Engineer: The target is a LexA repressor DNA-binding domain-containing protein.

Target sequence: MMELTPRQSEVLDAIVLYKDRTGFPPTMLELAGLIGCASPNAAAEHVKALKKKGYISIAPGAARGITIVKSEWDTDPVSIVRDLLTGGDKARDNAVEWLKKQGVTL

Starting binder: SDRERQERAVRQLIAIHRAKKHLRPLMIPEEKRQFKEFVREAHRLFARLTGDPGLTREERRRLVRRAERLGRRNARRLLAAILRIARDQ

The predicted pose of the binder on its target:
Amino acid sequence: MMELTPRQSEVLDAIVLYKDRTGFPPTMLELAGLIGCASPNAAAEHVKALKKKGYISIAPGAARGITIVKSEWDTDPVSIVRDLLTGGDKARDNAVEWLKKQGVTL
Amino acid sequence: SDRERQERAVRQLIAIHRAKKHLRPLMIPEEKRQFKEFVREAHRLFARLTGDPGLTREERRRLVRRAERLGRRNARRLLAAILRIARDQ
Repeated sequence: MMELTPRQSEVLDAIVLYKDRTGFPPTMLELAGLIGCASPNAAAEHVKALKKKGYISIAPGAARGITIVKSEWDTDPVSIVRDLLTGGDKARDNAVEWLKKQGVTL
Repeated sequence: SDRERQERAVRQLIAIHRAKKHLRPLMIPEEKRQFKEFVREAHRLFARLTGDPGLTREERRRLVRRAERLGRRNARRLLAAILRIARDQ
């Protein structure tokens, strides 16, 4: 299983956000708009990279054929929170650091 | 640049969504309501900022400021949820 580049991770997350809101995956045209690509072909190259790395599958010929196969997240949420607690009085600082690692700035 | 600012704001919303989704099984009802509200608001802003070619420069700036405010609010909510979960463990 290969790690995603920062851009590839953003593309996957955009697909997930779209699906969470709408109940179905984006078309390539919709995805191009979501990620700021000039064309559906440019968006398709990102999607191809995600497929190659095993994060999505694509039904041939389907307008909404993207299926999310796996998450970047293999760690149980309870384990993440428990690890943050190991800092004792530093729990807030640990949480802020974890959020920064996820790309979330306070 | 205006483009870099917009990209940063959108990236922040996407990152928040991923983190909230991961922690959702541990959220209390109010936190889950905040997550649902966030998803709806973030998607609306994202669709406008990245999918509407007719936005004027000023309309775009206003939407970016709204995205930044939504991001700050929900980053703080996410931190609060994490700390609440930690206390409950």

Analyst: All structures and effects of sequence changes here are computed predictions, not measurements.

Engineer: Binder T50 rests against target L34, and binder A75 grazes target V104, T105 and L106. What does T50R+A75V do?

Analyst: It is expected to help, and becomes the current lead. R50 meets target G33, while V75 settles against target L106. Closer nonpolar contact may contribute, but neither replacement is tested alone here.

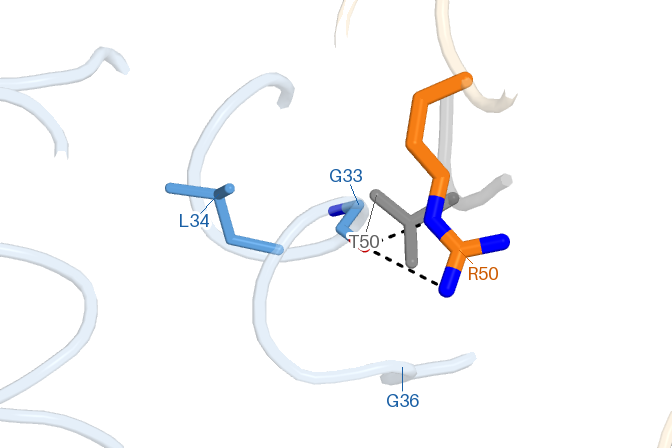
T50R beside target G33, L34 and G36, with the old side chain gray, the new one orange and target residues blue. In every panel, a dashed line is a polar contact in that particular model; a bond that most other predictions lack is treated as absent in the text.

Engineer: In helix 1, binder I14 touches target D13. What about I14L?

Analyst: This should help, so it is carried forward. L14 still touches target D13, and the contacts don't clearly explain the gain.

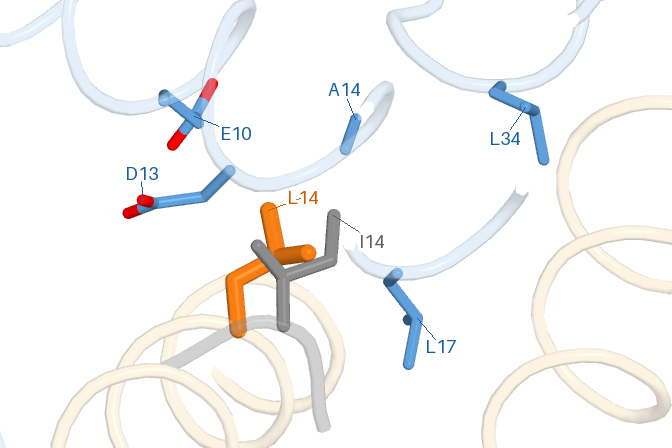
I14L near target E10, D13 and L17.

Engineer: In helix 2, binder H43 contacts target Y18 and R21, and binder R50 lies near target R7. How does H43Y+R50T fare?

Analyst: The pair is expected to help and joins the current lead. Y43 adds target L17 and L34, and T50 hydrogen-bonds to the target's L34 backbone. The larger ring, relief of charge repulsion, or both could be responsible.

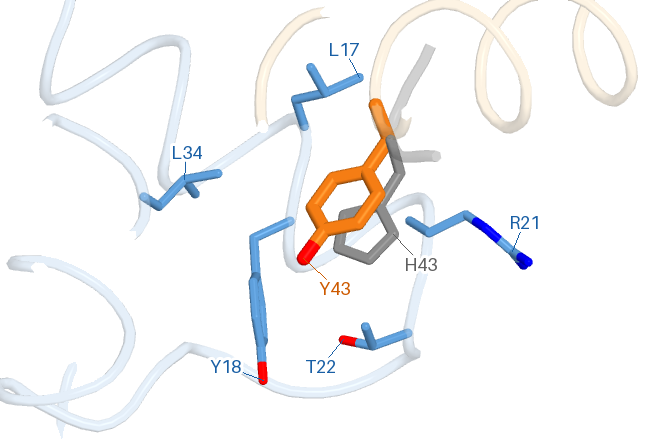
H43Y among target L17, Y18, R21 and L34.

Engineer: And A15F+T50S? Binder A15 sits against target G103 and V104, while T50 makes that backbone bond.

Analyst: Expect it to hurt. F15 shifts to target W98 and Q102, S50 bonds backbone to backbone with target G36, and binder Q12 loses target V104 and T105. The bulky ring may displace that end of helix 1.

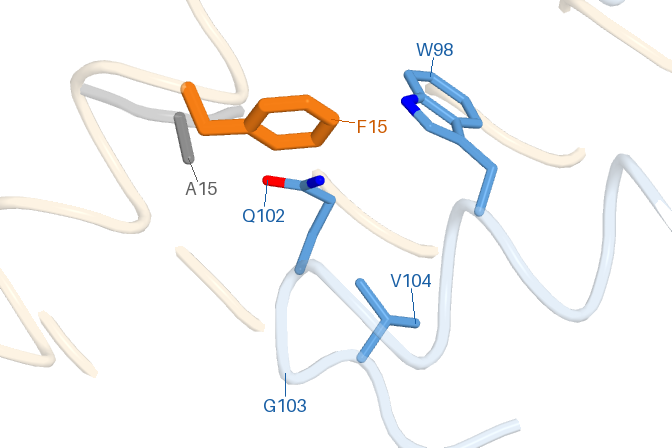
A15F beside target W98, Q102, G103 and V104.

Engineer: Binder L23 touches target W98, and Y43 spans target L17, Y18, R21 and L34. What happens with L23I+Y43I?

Analyst: It is expected to hurt badly. I23 loses target W98 and only skims P77, while I43 loses target Y18. Isoleucine may lack the right shape at either site.

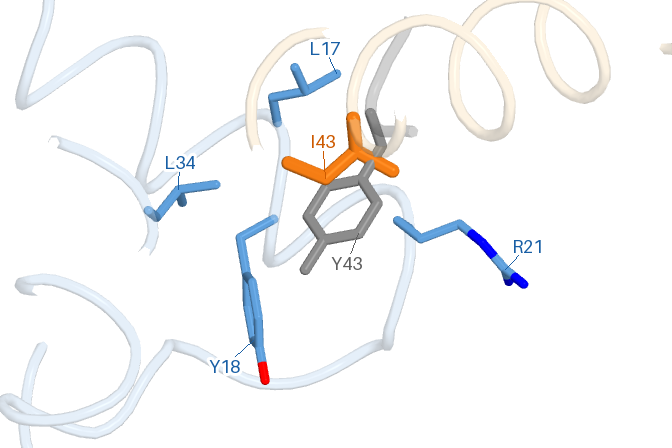
Y43I among target L17, Y18, R21 and L34.

Engineer: Binder V75, in helix 3, now only brushes target V104, T105 and L106. What about V75A alone?

Analyst: No real change is expected, and the current lead keeps V75. Alanine brushes the same residues, suggesting that valine's extra methyl groups add little here.

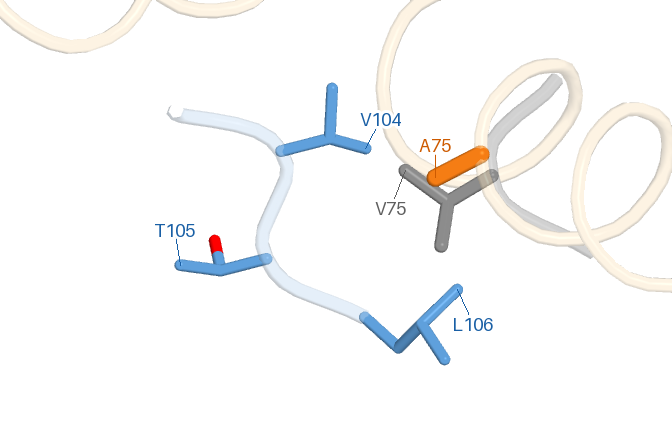
V75A near target V104, T105 and L106.

Engineer: Binder L26 leans on target P77. What does L26F do?

Analyst: It should make little difference, so L26 stays. F26 also reaches target V81, but added contact need not improve a design.

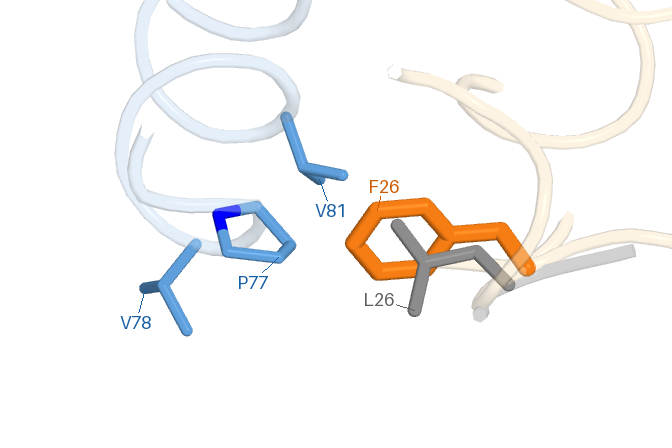
L26F beside target P77, V78 and V81.

Engineer: Binder Y43 covers target L17, Y18, R21 and L34, and binder F46 meets target A14, L17 and L34. How about Y43W+F46Y?

Analyst: This mutant is expected to hurt greatly. Both rings lose target L17, although Y46 hydrogen-bonds to the target's L34 backbone. The enlarged side chains may fit poorly together on this shared patch.

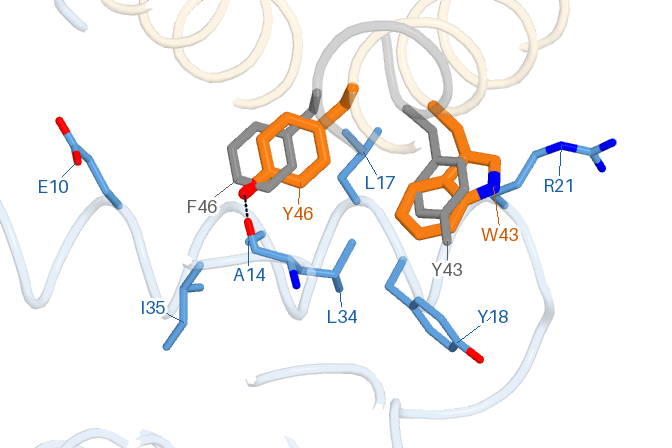
Y43W+F46Y against target A14, L17, Y18, R21 and L34.

Engineer: And L26S+L79Q? Binder L26 touches target P77, and binder L79 touches target L99.

Analyst: That should hurt. S26 hardly reaches target P77, and Q79 only grazes target V96, L99 and L106. Polar side chains probably suit these greasy surfaces less well, though the blame can't be divided.

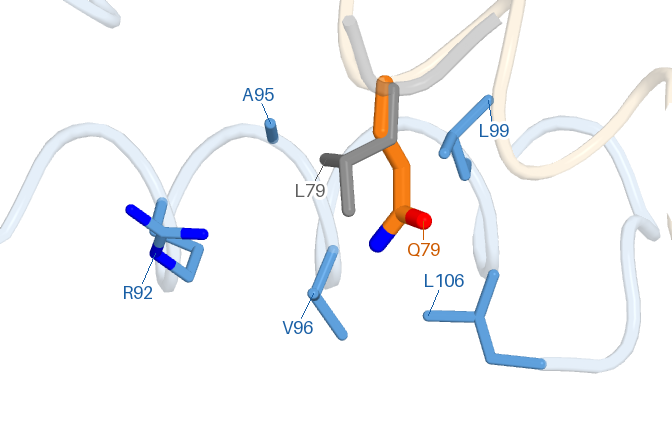
L79Q near target V96, L99 and L106.

Engineer: Binder K21 touches target V16 and W73 and forms a salt bridge with D20. Binder H22 meets target I80 and W98, while V75 skims the target's tail. What about K21R+H22W+V75A?

Analyst: Together they are expected to help, and all enter the current lead. W22 nestles among target W73, D76, P77, I80 and W98 and hydrogen-bonds to the T75 backbone. R21 keeps the salt bridge, and A75 meets target L106. Tryptophan plausibly fills this pocket better, but its effect isn't isolated.

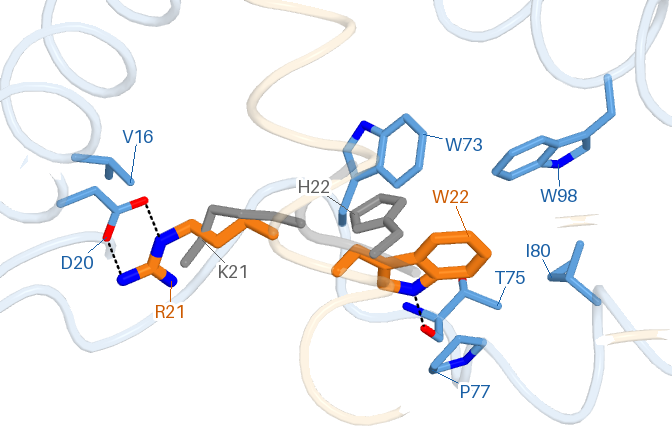
K21R+H22W with target V16, D20, W73, T75, I80 and W98.

Engineer: Binder F46 now contacts target E10, A14, L17 and L34, and T50 bonds to the target's L34 backbone. What does F46I+T50N do?

Analyst: The expected effect is neutral, so neither is kept. I46 retains only target L34, while N50 preserves the bond and lies against target L34, I35 and G36. Gains may offset losses.

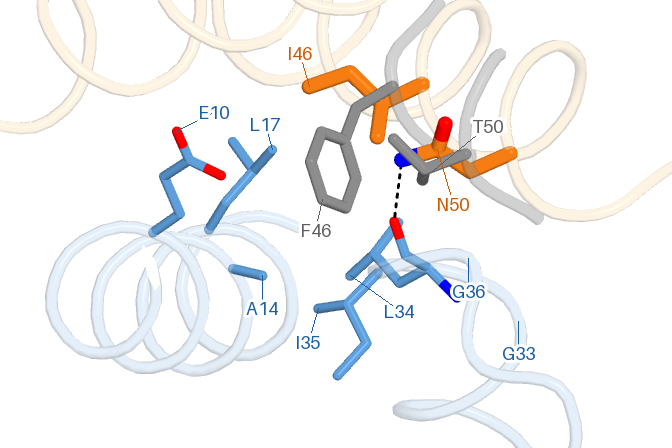
F46I+T50N near target A14, L17, L34, I35 and G36.

Engineer: With binder Y43 on target L17, Y18, R21 and L34, and T50 still making its bond, how does Y43F+T50G fare?

Analyst: It is expected to hurt. F43 loses target L17 and L34, and G50 loses the bond. The missing tyrosine hydroxyl could matter, as could glycine loosening the helix.

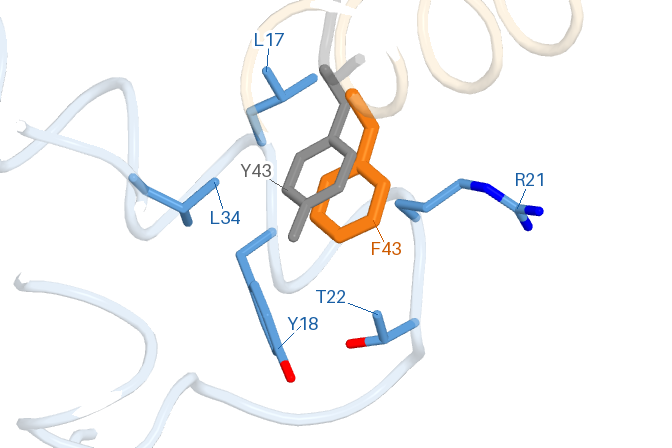
Y43F beside target L17, Y18, R21, T22 and L34.

Engineer: Binder W22 occupies the pocket around target W73 and W98, and binder G51 grazes target G33, L34 and G36. What about W22S+G51H?

Analyst: Expect this one to hurt. S22 loses the hydrogen bond and scarcely reaches the pocket walls, while H51 meets target G33. The emptied pocket is the likelier cause.

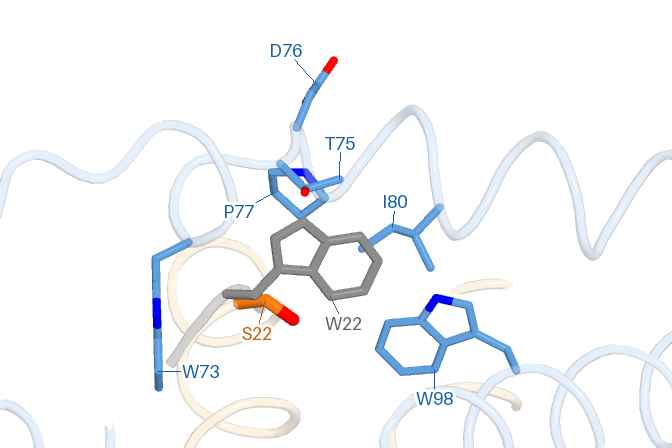
W22S among target W73, T75, P77, I80 and W98.

Engineer: And Y43F+T50R+A75R? Binder Y43 spans target L17, Y18, R21 and L34, T50 bonds to target L34, and A75 touches target L106.

Analyst: It should hurt severely. F43 keeps the same neighbours, and R75 gains a bond to the target's T105 backbone. R50 trades its backbone bond for a salt bridge with target E10, close to target R7. Repulsion or the lost tyrosine hydroxyl might contribute, but R50 also appears in a favorable mutant, so the cause is unclear.

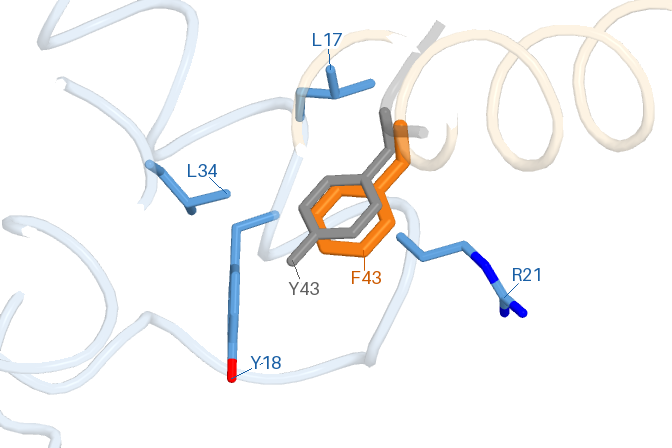
Y43F with target L17, Y18, R21 and L34.

Engineer: Binder L14 touches target D13, binder R21 pairs with target D20 beside V16, and binder L78 meets target L99 and V104. What does L14N+R21N+L78M do?

Analyst: It is expected to hurt a great deal. N14 hydrogen-bonds to target D13, but N21 loses the salt bridge and M78 only brushes target L99. Lost charge pairing and nonpolar contact probably outweigh the new bond.

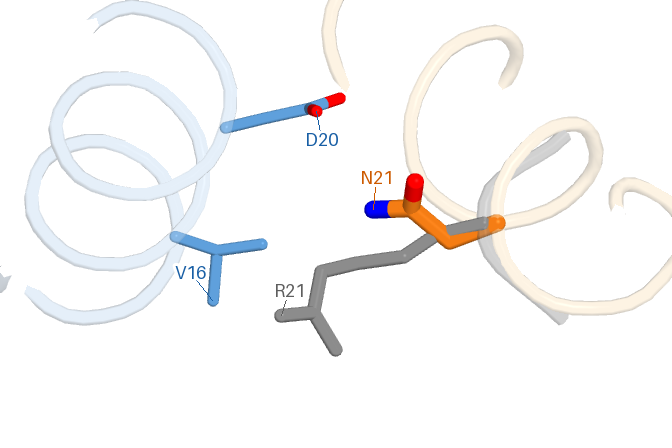
R21N beside target V16 and D20.

Engineer: Binder H17 lies against target V16 and L17 and hydrogen-bonds to D20, while binder A19 touches target W73. How about H17F+A19I?

Analyst: This should hurt. F17 keeps its neighbours but cannot make the bond, and I19 adds target W98 and Q102. The missing bond or crowding at binder position 19 could explain it.

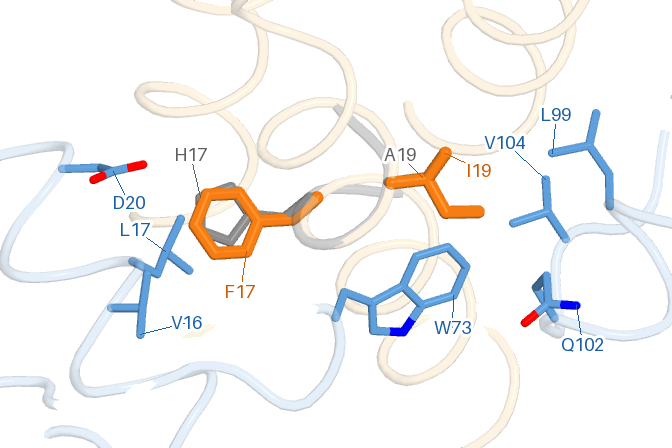
H17F+A19I near target V16, L17, D20, W73 and Q102.

Engineer: Which design comes out best?

Analyst: The current lead, predicted to be far better than the start. It carries I14L+K21R+H22W+H43Y, with T50 and A75 back as they began.

Final binder: SDRERQERAVRQLLAIHRAKRWLRPLMIPEEKRQFKEFVREAYRLFARLTGDPGLTREERRRLVRRAERLGRRNARRLLAAILRIARDQ

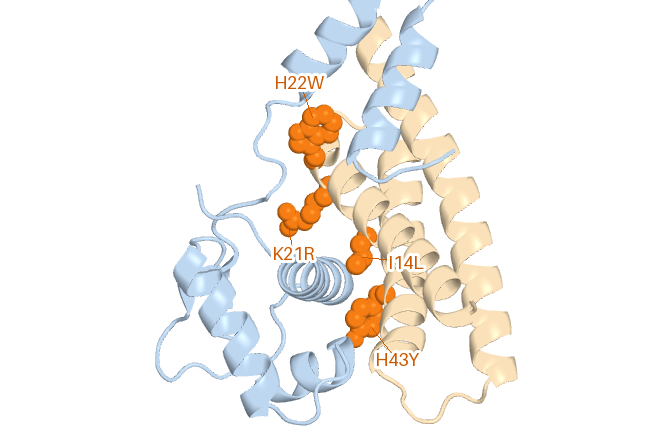
The final complex, with the target pale blue, the binder pale orange and side chains that differ from the start as orange spheres.

Engineer: What does this target want from a binder?

Analyst: On helix 1, the predictions favor partners for the target's acids: binder R18 for target D13, and binder H17 and R21 for target D20. They also favor leucine over isoleucine at 14, a small residue at 15, and tryptophan at 22 for the pocket between target W73 and W98.

On helix 2, they favor tyrosine at 43 across target L17, Y18, R21 and L34, and a side chain at 50 that can hydrogen-bond to the target's L34 backbone. On helix 3, nonpolar L78, L79 and I82 cover the patch around target L99. Binder positions 26, 46 and 75 tolerate some nonpolar alternatives.

The predictions argue against replacing binder Y43, shrinking W22, removing the partners of target D20, or making nonpolar contacts polar. Most of that evidence comes from combined replacements, so each position's share remains an inference.